An arginine stands next to a methionine on one helix of the target, putting a positive charge directly beside a nonpolar patch in a mostly helical site. The target is a bacterial dinitrogenase iron-molybdenum cofactor biosynthesis domain-containing protein, and its partner is a 69-residue minibinder.

Target sequence: MIAVVPVTAEGRTGHSWGKAPRVAVATVSDGAITDWQEHEVRWDVSHDEGTEGSHHARVARFLLDHQVGAVVVDHMGAGMVRMLASMDIRVLQATQDDAHEAVLAAVRAVPA

Starting binder: MDFLRFLLRNLNNFSPETIRELKRRKRRAKREIRRLKRAGSGRRIRRARKFFKEIHYDIDVVLTLVAMQ

Structure prediction before any mutation:
Amino acid sequence: MIAVVPVTAEGRTGHSWGKAPRVAVATVSDGAITDWQEHEVRWDVSHDEGTEGSHHARVARFLLDHQVGAVVVDHMGAGMVRMLASMDIRVLQATQDDAHEAVLAAVRAVPA
Amino acid sequence: MDFLRFLLRNLNNFSPETIRELKRRKRRAKREIRRLKRAGSGRRIRRARKFFKEIHYDIDVVLTLVAMQ
């Protein structure tokens, strides 16, 4: 499963999805992270640079390009939740301050 | 949800005619949003306006994704 989580430079779970400056793309297999790639997506900048549609399309393009199956967040607006559901992307709860642990805990909570 | 899901599943299959039709529907949805804003602020009007805002948004996202390819 490929999951994305907002992440700080210190490795902590970020608190904003739509304005995240940085995210991690994690590959999770057999209860372990097998790949961790951080991206400076700068959604905090792009949020304010175009239309709502262009911002959400940029987010959607990133998720499609990375074949993402889940996002791990503590908060997300209803519009984004609806878009991700239409893309067959799970919205999972971030329950840990450490970003690696947040991804592992969230993926373990997904029914088999 | 079915509308956006349908559009997203067909991103690579839109003919030029379908693109033109989507642009027409986006403009129509925007006109309905403006009309409903002028009509008032009751619960039924807010629900109808939300419906057209979602249609406008869905098409806007998809047309932008198509343009990015």

All structures and outcomes here are computed, with binding predicted from a model's score for the interface and never measured. Each round makes substitutions in the baseline, the best binder so far. Residues belong to the binder unless marked as the target's.

Problem 1. E54, on helix 3, rests against target R82. What does shortening it with E54D do?

Solution. The score is essentially unchanged, so the baseline stays. D54 adds a salt bridge to target R82, with no evident benefit.

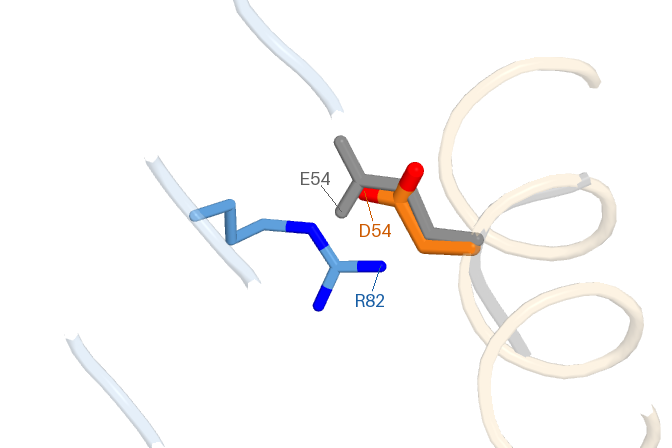
E54D beside target R82, with the old side chain gray, the new one orange and the target blue. These views use one predicted model apiece and draw its polar contacts as dashes; the text counts only contacts that most of the models share.

Problem 2. How does E54H fare at the same contact with target R82?

Solution. It is superior by the score and becomes the baseline. H54 still lies against the arginine, which may favor a ring here over either acidic side chain.

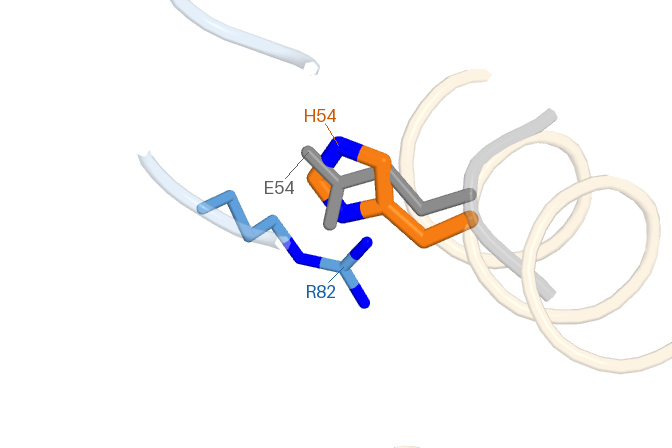
E54H beside target R82.

Problem 3. M1 sits in a loop without lasting target contact. What follows from M1F?

Solution. A stronger binder is expected, and M1F is carried forward. F1 makes no lasting contact either, and L8 loses touch with target S86, so the contacts leave the gain unexplained.

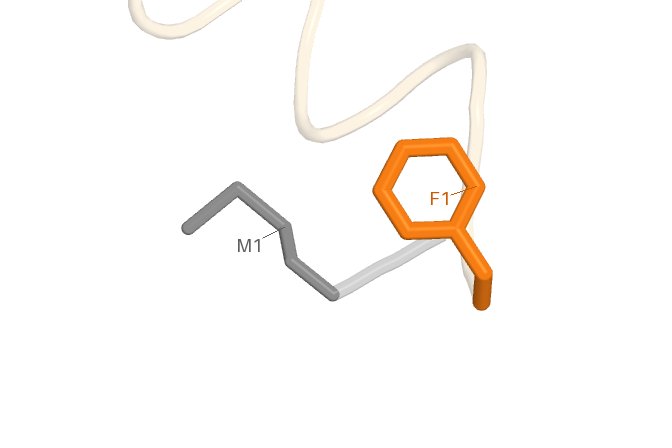
M1F, with the old binder overlaid on the new pose and no target residue near enough to draw.

Problem 4. R5 hydrogen-bonds to the backbone of target A85, touches target S86 and pairs with target D88. D60 meets target T51 and G53, while L65 lies against target A57, A60 and R61. What does R5T/D60Y/L65M do?

Solution. The variant is far inferior by the score. The model cannot place it reliably, and no single substitution can be blamed.

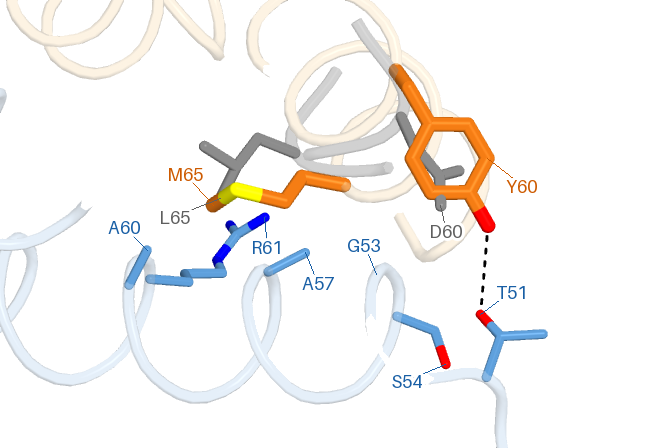
L65M and D60Y among target T51, G53, A57, A60 and R61.

Problem 5. L4 touches target M83 and S86, D60 hydrogen-bonds to target T51, and V61 nestles against target G53, A57 and M83. How does L4W/D60H/V61Y compare?

Solution. It is expected to be a much weaker binder, and its placement is uncertain. Two large aromatics may crowd the interface, though this round isolates neither.

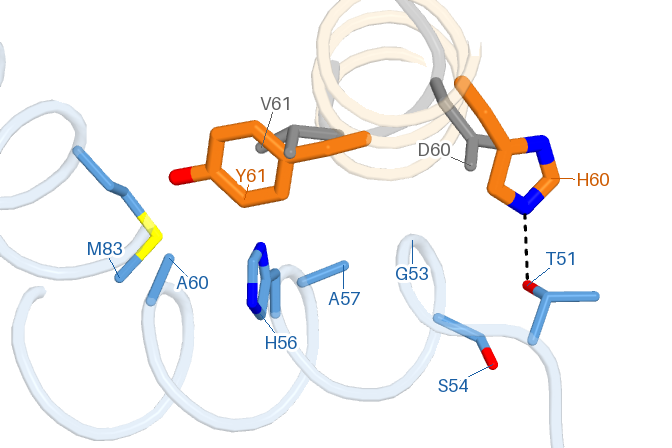
V61Y and D60H near target T51, G53, A57 and M83.

Problem 6. D60 hydrogen-bonds to target T51 and touches target G53. Does lengthening it with D60E matter?

Solution. The two score about equally, and D60 stays. E60 keeps both contacts, suggesting room for either acid.

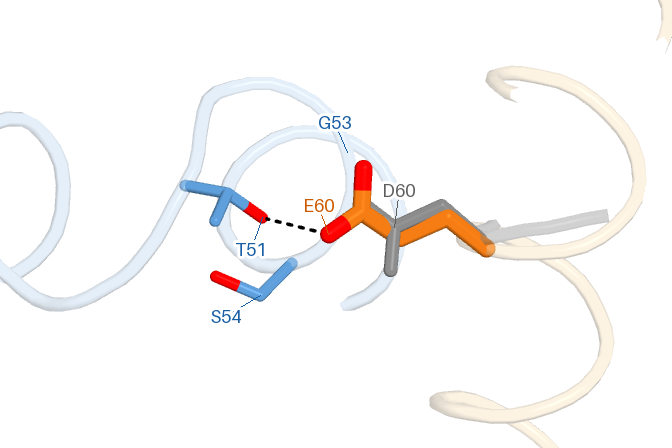
D60E with target T51, G53 and S54.

Problem 7. The terminal Q69 only grazes target R61. What comes of Q69F?

Solution. Predicted binding is far weaker. F69 remains at the fringe of that arginine, and M68 gains a backbone hydrogen bond to it. These contacts do not account for the drop.

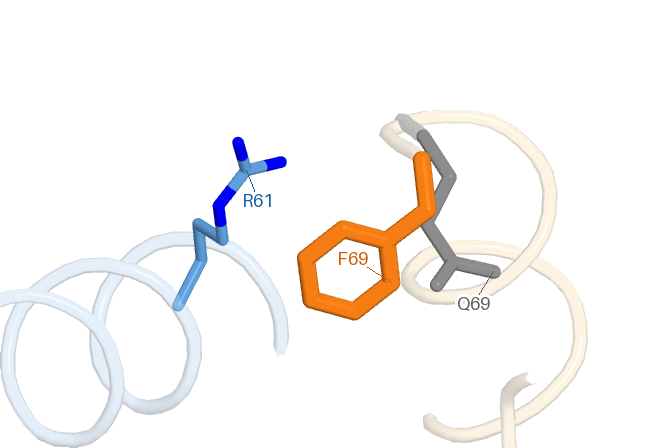
Q69F near target R61.

Problem 8. R5, on helix 1, reaches target A85, S86 and D88. What is the effect of R5S?

Solution. By the score, it is greatly inferior. S5 touches target S86 and hydrogen-bonds to its backbone, but the salt bridge to target D88 is gone, probably the costly loss.

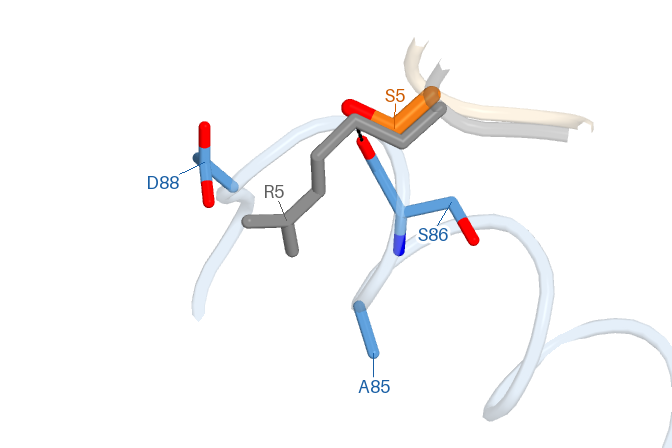
R5S with target A85, S86 and D88.

Problem 9. Y57 lies against target E52, G53 and H56, hydrogen-bonding to the histidine. How does Y57R fare?

Solution. A much weaker binder is expected. R57 forms a salt bridge with target E52 and still touches target H56, but loses the hydrogen bond and approaches target R82. Charge repulsion and the missing ring likely outweigh the new pairing.

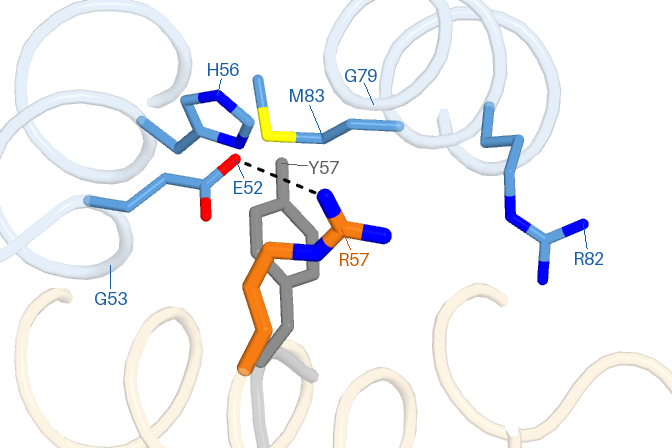
Y57R among target E52, G53, H56 and R82.

Problem 10. M68 leans on target R58 and R61. What does M68Q do?

Solution. It is inferior by the score. Q68 touches and hydrogen-bonds to target R61 but leaves target R58. Methionine may better suit the nonpolar stems of these arginines.

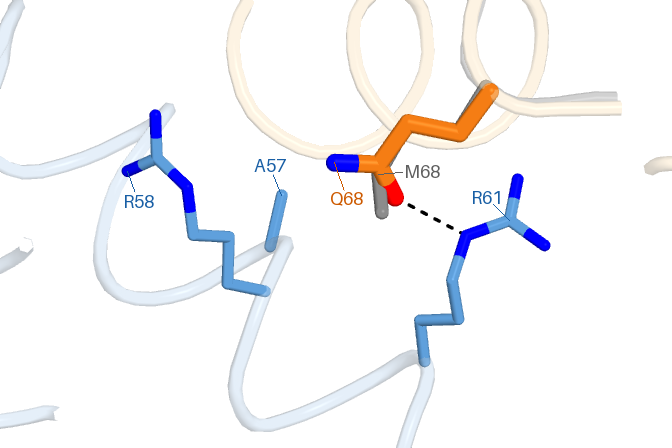
M68Q with target A57, R58 and R61.

Problem 11. R5 pairs with target D88, Y57 hydrogen-bonds to target H56, and M68 spans target R58 and R61. What follows from R5W/Y57N/M68D?

Solution. Binding is predicted to be far weaker, and no dependable arrangement emerges. Each position was sensitive when changed alone, so all three substitutions may contribute.

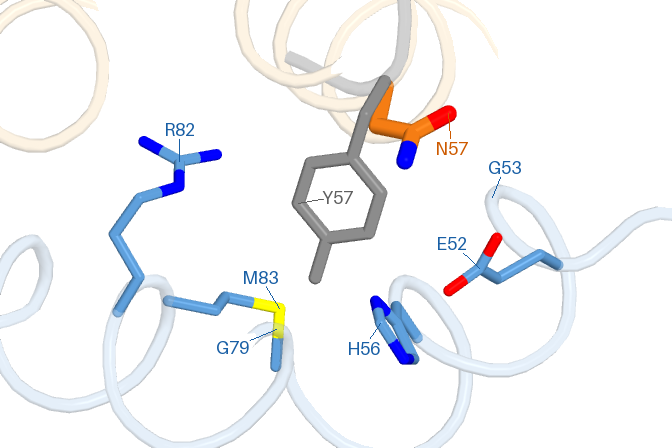
Y57N among target E52, G53, H56 and R82.

Problem 12. R5 contacts target A85, S86 and D88, L11 skims target R61, and T64 rests on target S54 and A57. How does R5K/L11M/T64N compare?

Solution. This variant is superior by the score and becomes the baseline. K5 loses the bond to target A85 but keeps the other contacts, including the salt bridge. M11 skims target R61 and L64, and N64 retains only target S54. Meanwhile M68 gains target A57, and Y57 loses target G53. Lysine plausibly preserves the useful charge, but the gain cannot be assigned to one substitution.

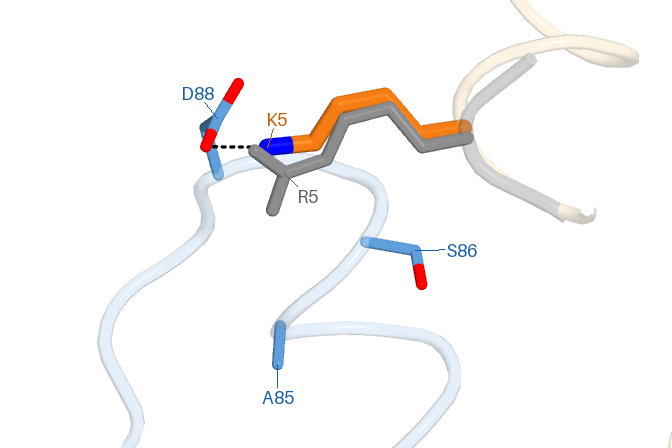
R5K with target A85, S86 and D88.

Problem 13. From its loop, D2 hydrogen-bonds to target S86. What comes of D2G?

Solution. The design is expected to be a weaker binder. G2 has no persistent target contact, so the lost bond or a floppier loop may be responsible.

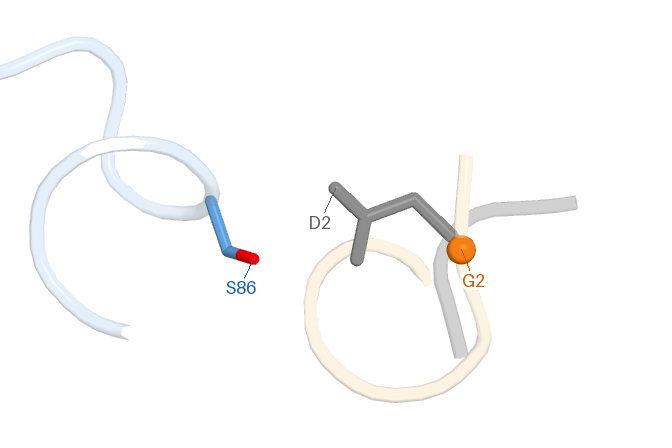
D2G beside target S86.

Problem 14. D2 bonds to target S86, D58 forms a salt bridge with target R82, and L65 covers target A57, A60 and R61. What does D2L/D58P/L65R do?

Solution. The score marks it as far inferior, and the model finds no trustworthy placement. Proline could disrupt helix 3, and arginine could suit the alanine patch poorly, but their effects are not separated.

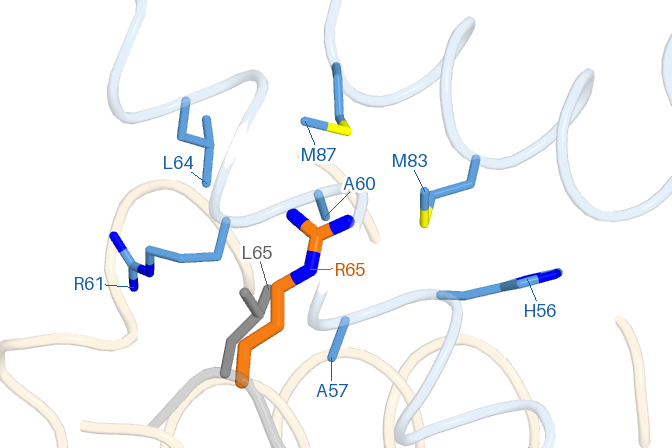
L65R, with the variant overlaid on the earlier pose, near target A57, A60 and R61.

Problem 15. F3, on helix 1, has no consistent target contact. Does F3L matter?

Solution. The score hardly moves, and F3 stays. L3 also makes no regular contact, which probably explains the tolerance.

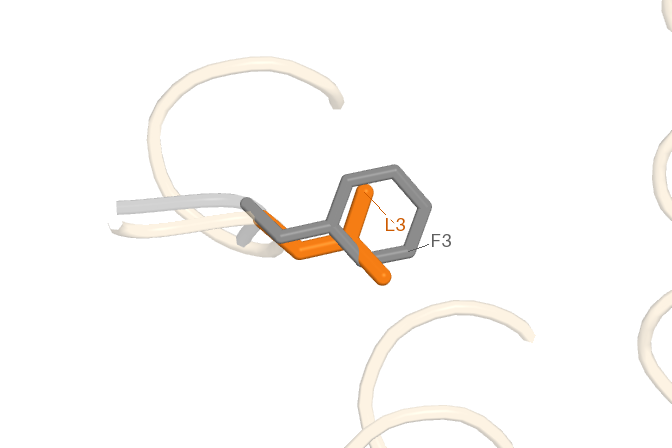
F3L, with no target residue close enough to show.

Problem 16. L4 sits against target M83 and S86. How does L4R fare?

Solution. It is expected to bind far more weakly. R4 keeps both contacts and hydrogen-bonds to the backbone of target R82, but brings two positive charges together, and D58 loses its salt bridge to that arginine. Repulsion and the broken pair are the likely costs.

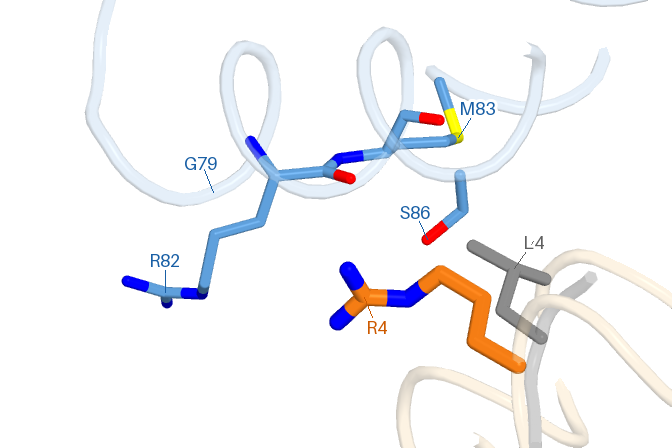
L4R among target G79, R82, M83 and S86.

The best design overall is the baseline from round 12, carrying M1F/R5K/L11M/E54H/T64N. It is far superior to the start by the score, and its interface is confidently predicted.

Final binder: FDFLKFLLRNMNNFSPETIRELKRRKRRAKREIRRLKRAGSGRRIRRARKFFKHIHYDIDVVLNLVAMQ

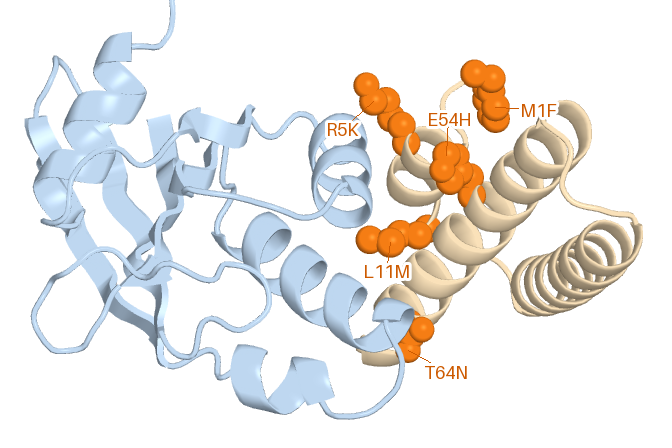
The final complex, with the target pale blue, the binder pale orange and side chains that differ from the start as orange spheres.

The predictions favor an interface carried by two binder helices. On helix 1, they prefer leucine at position 4 against target M83 and S86, and a positive side chain at 5 for target D88. Just before that helix, D2 supplies a hydrogen bond to target S86.

On helix 3, they favor histidine at 54 against target R82, tyrosine at 57 against target E52 and H56, and methionine at 68 along target R58 and R61. The best design also keeps an acid at 58 for target R82, and nonpolar V61 and L65 over the target's small G53, A57 and A60, although these three binder positions were changed only in combinations.

The predictions discourage bringing arginine near target R82, removing the charge that meets target D88, and trading nonpolar contact for an extra polar bond. The chain ends also deserve care: phenylalanine is favored at 1 and strongly disfavored at 69, though neither position makes substantial target contact.